Q: The target is a SurA N-terminal domain-containing protein from Micrococcales.

Target sequence: MTPSVRRVSAALALGVALVTTGCGTTQANRAATVDGQVITETEVHTAQSQINATFPSANLSTSDVLSRLIQAPVILDLAEQQGSPVSETVAEHTYEQQPDYDGEPAEEPTLEVLRAELALQAIQDAGVQVPISLFEKLDVEVNPRYGDFDPSTASVAETQPEWVESYSTSK

Starting binder: EKIIKNLNFFLFPSPDKVKGELTYKRVRVKDKKGKEYYLIYIYYEDNGKKILLRAYAIPVGQKDDGSQILEKFREKVKKLVQ

Predicted starting complex, target first:
């Protein structure tokens, strides 16, 4: 009965944990999907925290960070087409040049935000337009707690209450 | 609606806030795939402190090694500062 040891994990997979694992954890941590690729809430909050600490004037909301992460593949591809690719090494170097850099390495989602920012800056400084049509093929789904995806801006628009007193970000 | 003009540069100061002379630093870096870049950092000085204004990456082997970007950026700042 040595095969039964190999099947213990299968029995655990069939238990109550399967119901939770099958839908709950990945979907519960999902901030958005873009063409089937998941952007997690953990990634959004990590990038927000690191960016706002290292670039204190940025004061990004989670919706700002999520919007840039959704846009990033398109921006980075355009930058590559224009001869100005931005690698993670470039973003790491730039992050570490900030006066408020705290010595902690930038996490992957933080670098992706910064890569997109560097690429967009280079594209626009070269006088290249970024038409909305570049983003129209994206299949975007956004967790409603971050707001609604607005195709006319390719961004997540926060859903505000009747008045905007709670608009300011805590970080 | 056709052009995304308001993808703001959240992370870097606006060029219209420049108060001093522009300086730059060029460094050569190699990424994990072995591809090399010139990184061009453009600063302005405010009360003896260097403030990072822009950062560019140029793959090594292109015609521009960063000197044309600095010249173009100086011209852009002149238009914004009277």
């Amino acid at each position: 009965m040595t095969p039964s040891v190999r099947r213990v994990s299968a029995a655990l997979a069939l238990g109550v944990a399967l119901v939770t694992t099958g839908c709950g954890t990945t979907q519960a941590n999902r901030a958005a999907t873009v063409d089937g690729q998941v952007i997690t809430e953990t990634e959004v909050h990590t990038a927000q925290s690191q960016i706002n600490a290292t670039f204190p004037s940025a004061n990004l909301s989670t919706s700002d960070v999520l919007s840039r992460l959704i846009q990033a593949p398109v921006i980075l591809d355009l930058a590559e087409q224009q001869g100005s690719p931005v690698s993670e090494t470039v973003a790491e170097h730039t992050y570490e040049q900030q006066p408020d850099y705290d010595g902690e390495p930038a996490e992957e989602p933080t670098l992706e935000v910064l890569r997109a920012e560097l690429a967009l800056q280079a594209i626009q400084d070269a006088g290249v337009q970024v038409p909305i049509s570049l983003f129209e093929k994206l299949d975007v789904e956004v967790n409603p707690r971050y707001g609604d995806f607005d195709p006319s801006t390719a961004s997540v628009a926060e859903t505000q209450p009747e008045w905007v007193e709670s608009y300011s970000t805590s970080k | 609606e056709k052009i995304i003009k308001n993808l703001n540069f959240f992370l870097f100061p606006s060029p219209d806030k420049v108060k001093g002379e522009l300086t730059y630093k060029r460094v050569r870096v190699k990424d994990k795939k072995g591809k090399e870049y010139y990184l061009i950092y453009i600063y302005y000085e405010d009360n003896g402190k260097k403030i990072l204004l822009r950062a560019y990456a140029i793959p090594v082997g292109q015609k521009d090694d960063g000197s044309q970007i600095l010249e173009k950026f100086r011209e852009k700042v002149k238009k914004l500062v009277q």

All structures and binding outcomes here come from computation rather than experiment.

How does I3F rate as a change to the binder?

A: Neutral, by prediction. The larger ring keeps the loop's contacts with target Q129 and P131 and adds V130, but the starting design remains the parent.

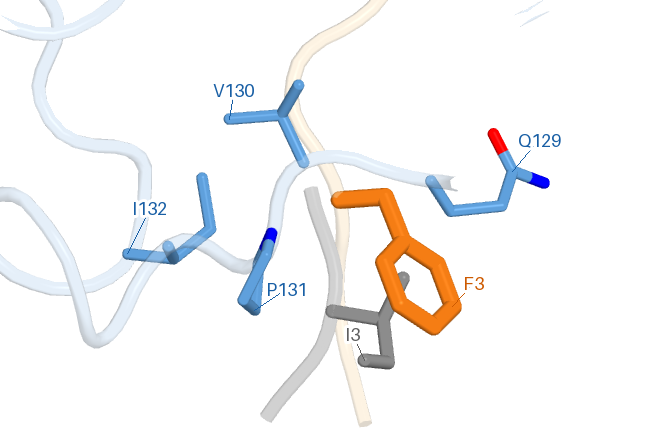
I3F beside target Q129, V130, P131 and I132, with the old side chain gray, the new orange and the target blue. Dashes in these pictures mark polar contacts in a single prediction; the description keeps to bonds found in a majority of the models.

Q: What is the effect of V29Q/Y41L/R54T?

A: Very unfavourable: predicted binding suffers, with no reliable placement. In the parent, these strand residues meet target H93, T94, Q97, Q121 and D125. No single swap can be blamed.

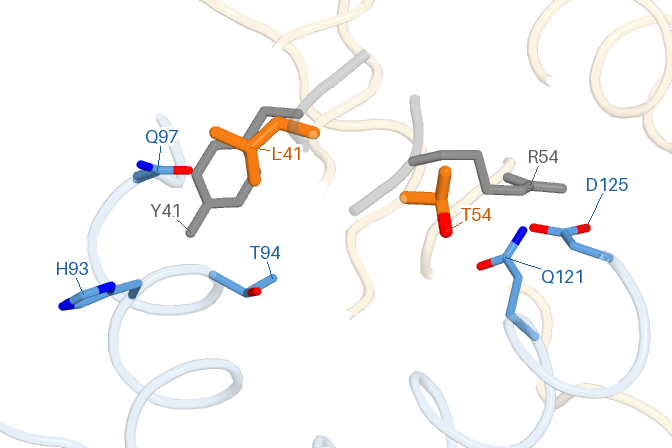
Y41L and R54T with target H93, T94, Q97, Q121 and D125.

Q: Is R54L alone likely to make the binder stickier?

A: No, it is predicted to be less sticky, and its position is uncertain. Arginine lies against target Q121 and forms a salt bridge with D125. Leucine cannot pair with that charge, which may explain the decline.

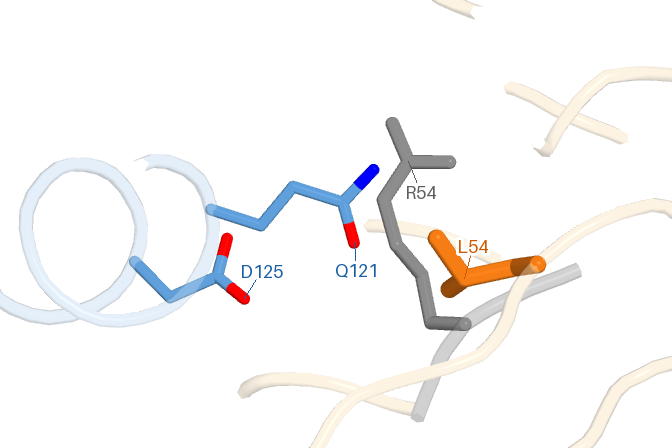
R54L with target Q121 and D125.

Q: Is the L7F variant predicted to bind better?

A: No, comparably, so the parent stays. The pose shifts, and this loop residue trades target L120 for L60, D64, R68 and E117, without net benefit.

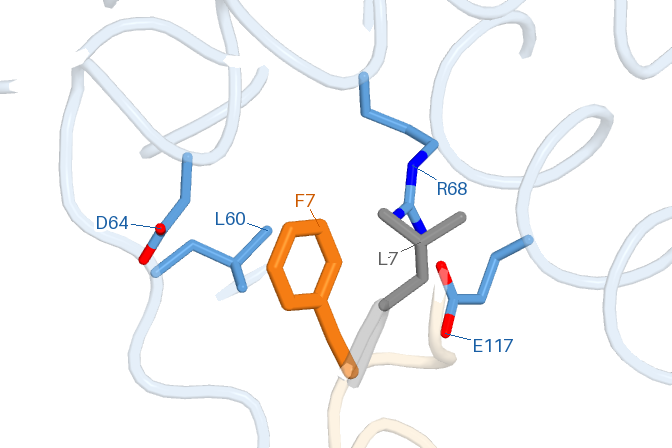
L7F with target L60, D64, R68 and E117, the old binder overlaid on the new pose.

Q: Does E1R/I3F/V29S/Y41H do anything to binding?

A: Yes, it weakens predicted binding and leaves the pose unresolved. I3F was neutral alone, so suspicion falls on the others, perhaps the smaller side chains facing target H93, T94 and Q97.

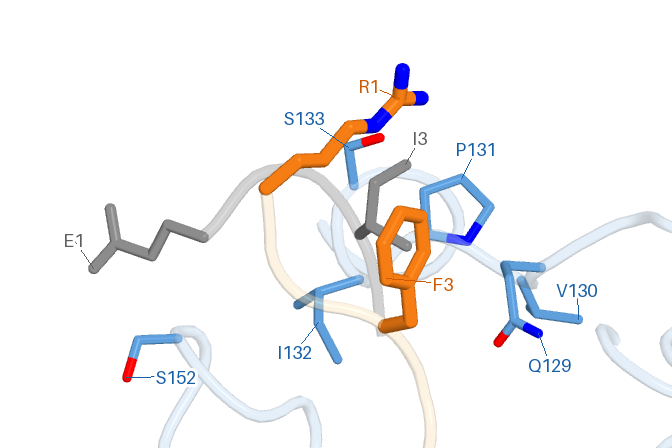
I3F and E1R near target Q129 through S133.

Q: How does F73R rate?

A: Harmful, according to the prediction. Either residue, on the binder's helix, only grazes target D125, and the pose shifts. That contact does not explain the loss.

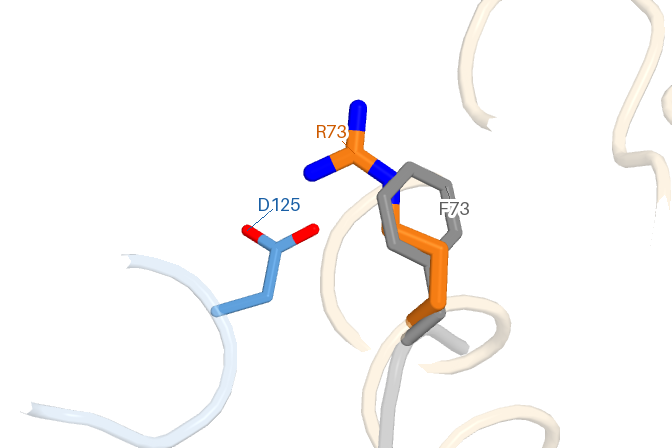
F73R near target D125.

Q: How would you characterise F9W/L11Y/A57I?

A: Unfavourable: modelled binding suffers. Binder F9 rested against target L120, Q121 and Q124, and L11 against I51, F55 and E117. Their bulkier replacements largely disengage, suggesting a poor fit, although the strand's I57 adds target V86.

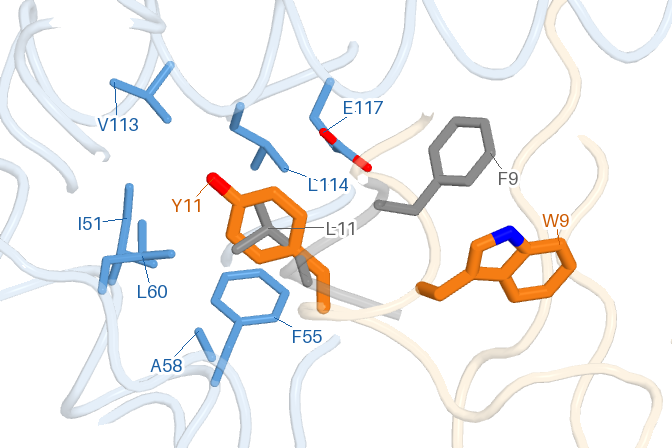
F9W and L11Y near target I51, F55 and E117.

Q: Is K2R/L39V/Y41F/L70S likely to be stickier?

A: No, far less sticky by prediction, with no dependable pose. Valine shortens a strand side chain facing target V90 and H93, and phenylalanine lacks the hydroxyl for hydrogen bonding to T94's backbone. Serine might also destabilise the binder's helix.

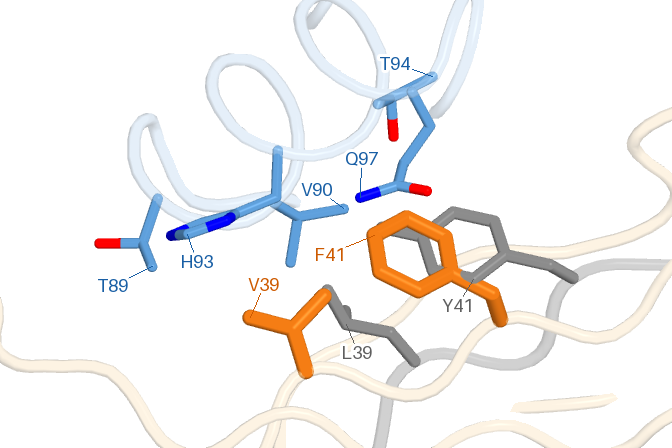
Y41F and L39V with target V90, H93, T94 and Q97.

Q: Is F10M/L11T/K25L the better binder?

A: No, it is predicted far worse and cannot be placed reliably. Binder F10 lay against target L60 and R68, and L11 against I51, F55 and E117. Reducing the loop's hydrophobic bulk plausibly hurts, while binder K25 only brushed target Q97.

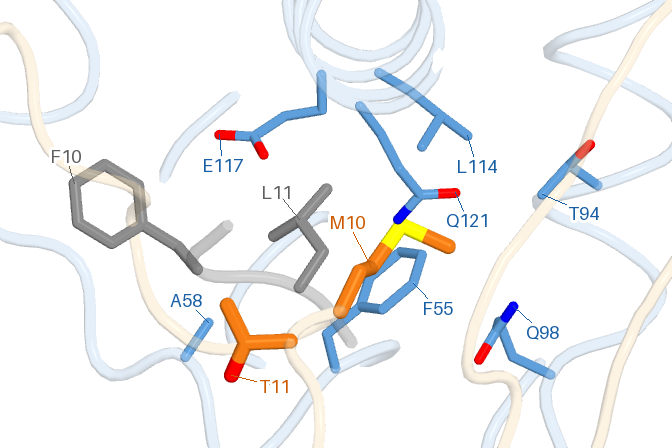
F10M and L11T near target F55, A58 and E117, the variant overlaid on the earlier pose.

Q: Does I3F/V29I/Y41L/Q68E affect binding?

A: Yes, it strengthens predicted binding and becomes the parent. Binder F3 adds target V130, and I29 reaches V90 as well as H93. Binder L41 keeps target Q97 without tyrosine's hydrogen bond, while E68 makes no steady contact. Broader nonpolar coverage may outweigh the loss of salt bridges to target D125, but no swap earns individual credit.

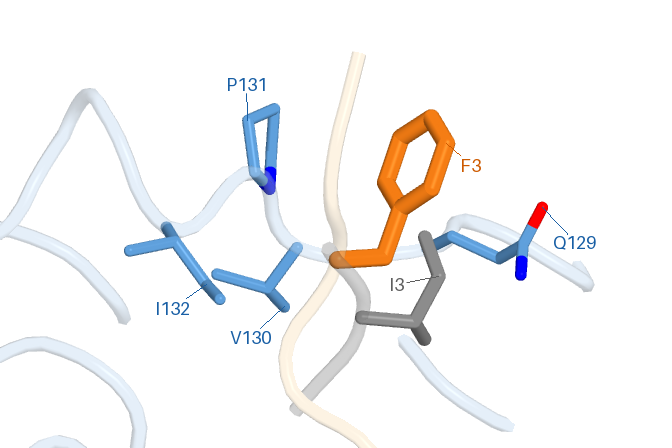
I3F with target Q129, V130, P131 and I132.

Q: How does L7S rate on this parent?

A: Beneficial, by prediction, and it is carried forward. Leucine touched target I75 and L120, whereas serine has no steady partner. Binder F10 gains target I51, F55 and A58, so a small polar residue may let the loop settle differently.

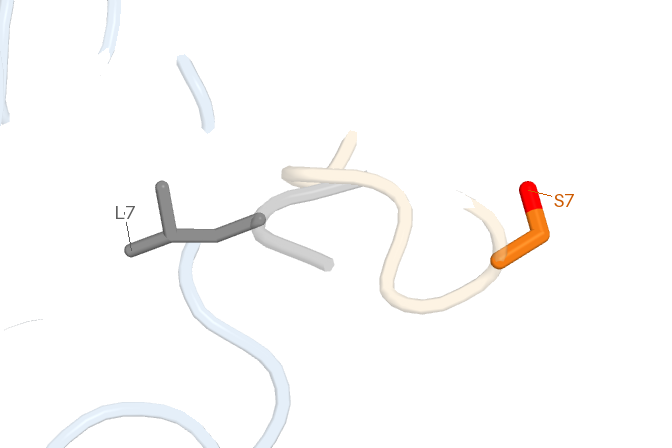
L7S, the old binder overlaid on the new pose, with no target residue close enough to draw.

Q: What is the effect of E1K/F3S/L52E/R54M?

A: Strongly unfavourable: predicted binding suffers, and no trustworthy pose emerges. The swaps alter binder E1's hydrogen-bonding side chain at target S133, remove the ring beside P131, put charge against F55 and eliminate R54's salt bridge with D125, present again in this parent. Any could contribute.

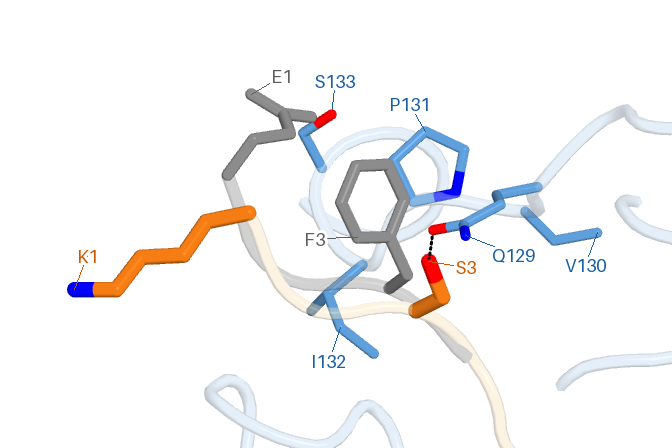
F3S and E1K with target Q129 through S133.

Q: Is K2Y/L39T/I51F likely to be stickier?

A: No, it is expected to be much less sticky. The binder's N-terminus appears to slip by a residue: E1 takes over K2's backbone bond to target I132, Y2 occupies F3's site, and I4 loses its backbone bond to target V130. That slippage may be the cost, since the swapped strand residues keep similar contacts.

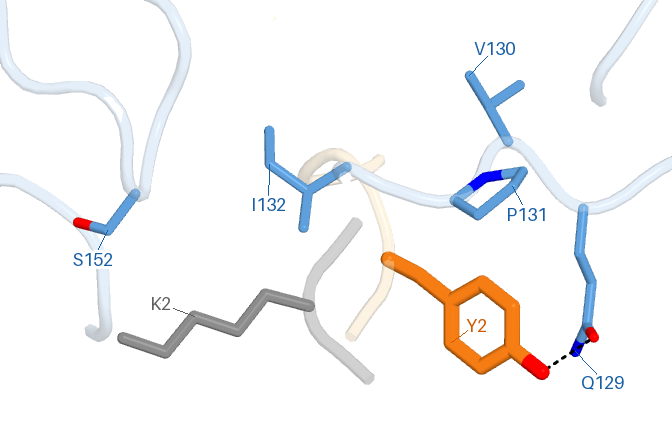
K2Y with target Q129, V130, P131 and I132.

Q: Is the L41E variant predicted to bind better?

A: No, worse. Leucine sits against target T94 and Q97, which glutamate only skims, and binder V27 and Y43 lose their contacts with Q97. A charged group seems ill suited to this helix face.

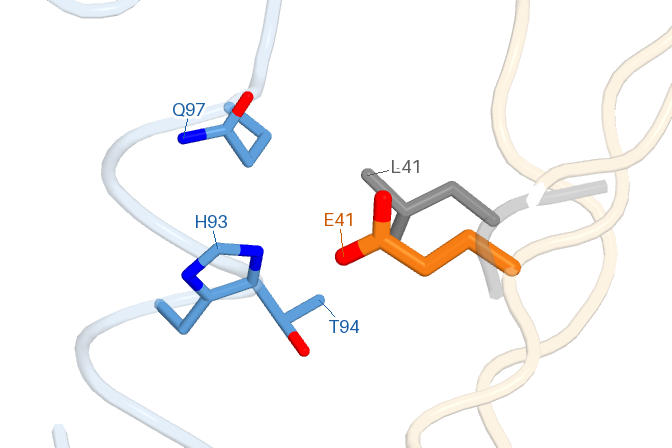
L41E with target H93, T94 and Q97.

Q: Does V27I/I51Q/K76R do anything to binding?

A: Yes, it strengthens modelled binding and becomes the parent. Binder I51 hardly reached target S57, whereas glutamine hydrogen-bonds to it and rests against P56. Binder I27 retains target Q97, R76 gives up lysine's salt bridge to D125, and K49 gains one with D100. The new polar contacts may help, though the swaps are not separated.

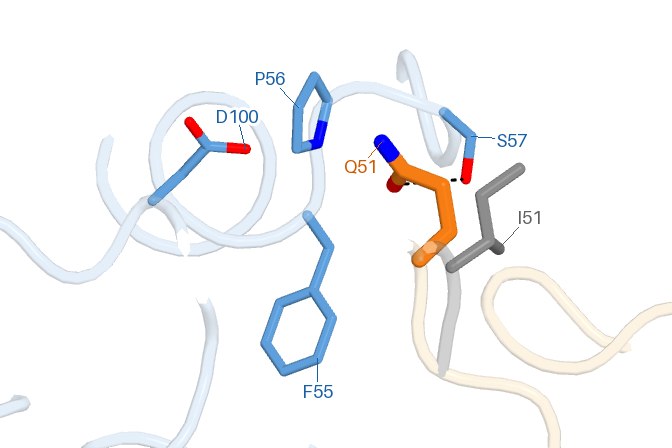
Binder I51Q with target F55, P56, S57 and D100.

Q: How does N8S/F10Y/L41Y/A57I rate?

A: Very harmful, by prediction. Binder residues 8 and 10 lose backbone hydrogen bonds to target R68 and E117, respectively. Restored Y41 hydrogen-bonds to target H93 and T94, and I57 adds V86, but those strand gains apparently cannot offset the loop's losses.

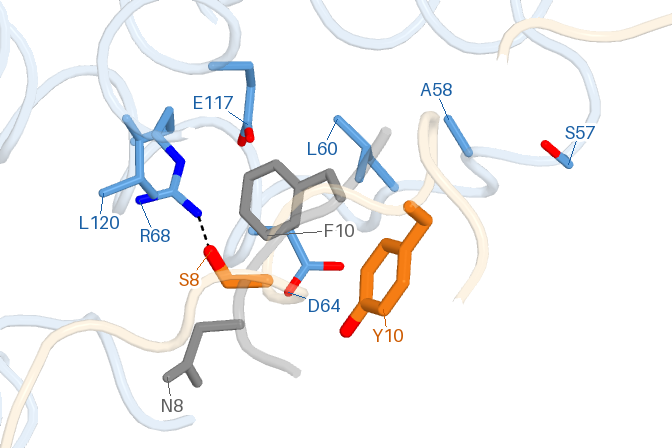
F10Y and N8S near target L60, R68 and E117.

Q: How would you characterise F9L/F10M/Y43E?

A: Unfavourable: predicted binding suffers. The loop rearranges, with binder residue 9 moving from target L120 toward F55, and residue 10 from L60 toward L120. Binder E43 lacks tyrosine's hydrogen bond to target Q97's backbone, and E1 lets go of P131 and S133. Their separate costs are unknown.

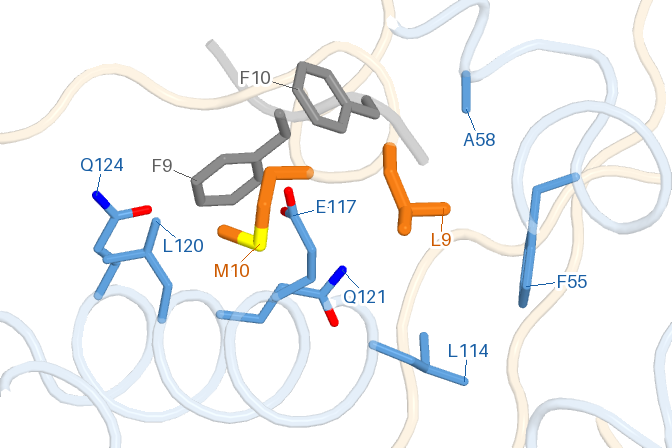
F10M and F9L near target F55, E117 and L120, the old binder overlaid on the new pose.

Q: Which design is best overall?

A: The one carrying I3F/L7S/V27I/V29I/Y41L/I51Q/Q68E/K76R. It is predicted to bind far better than the start, with a confidently modelled interface.

Final binder: EKFIKNSNFFLFPSPDKVKGELTYKRIRIKDKKGKEYYLILIYYEDNGKKQLLRAYAIPVGQKDDGSEILEKFRERVKKLVQ

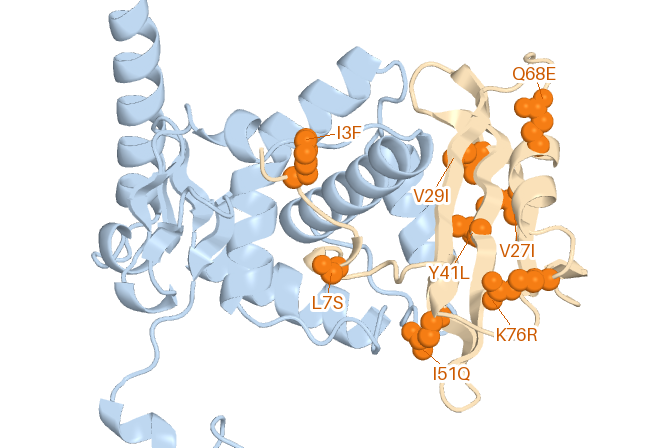
The final complex, target pale blue and binder pale orange, with side chains changed from the start as orange spheres.

Q: What does this target want from a binder?

A: The predictions favor an N-terminus whose residues 2 and 4 pair backbones with target I132 and V130, with hydrophobic side chains at 3 and 4. In the following loop, they favor small, polar S7 and retaining F9, F10, L11 and F12 against target F55, L60 and the helix around E117 to Q121.

On the binder's strands, they favor aliphatic residues at 27, 29, 39 and 41 along target V90 to Q97, and leucine at 52 against F55. Polar partners complete the interface: binder Y43 for target Q97's backbone, Q51 for S57, K49 for D100 and R54 for D125.

Single swaps argue against glutamate at 41, leucine at 54 and arginine at 73. Combined swaps suggest, less firmly, avoiding changes that displace the N-terminus or resize binder residues 9 to 11.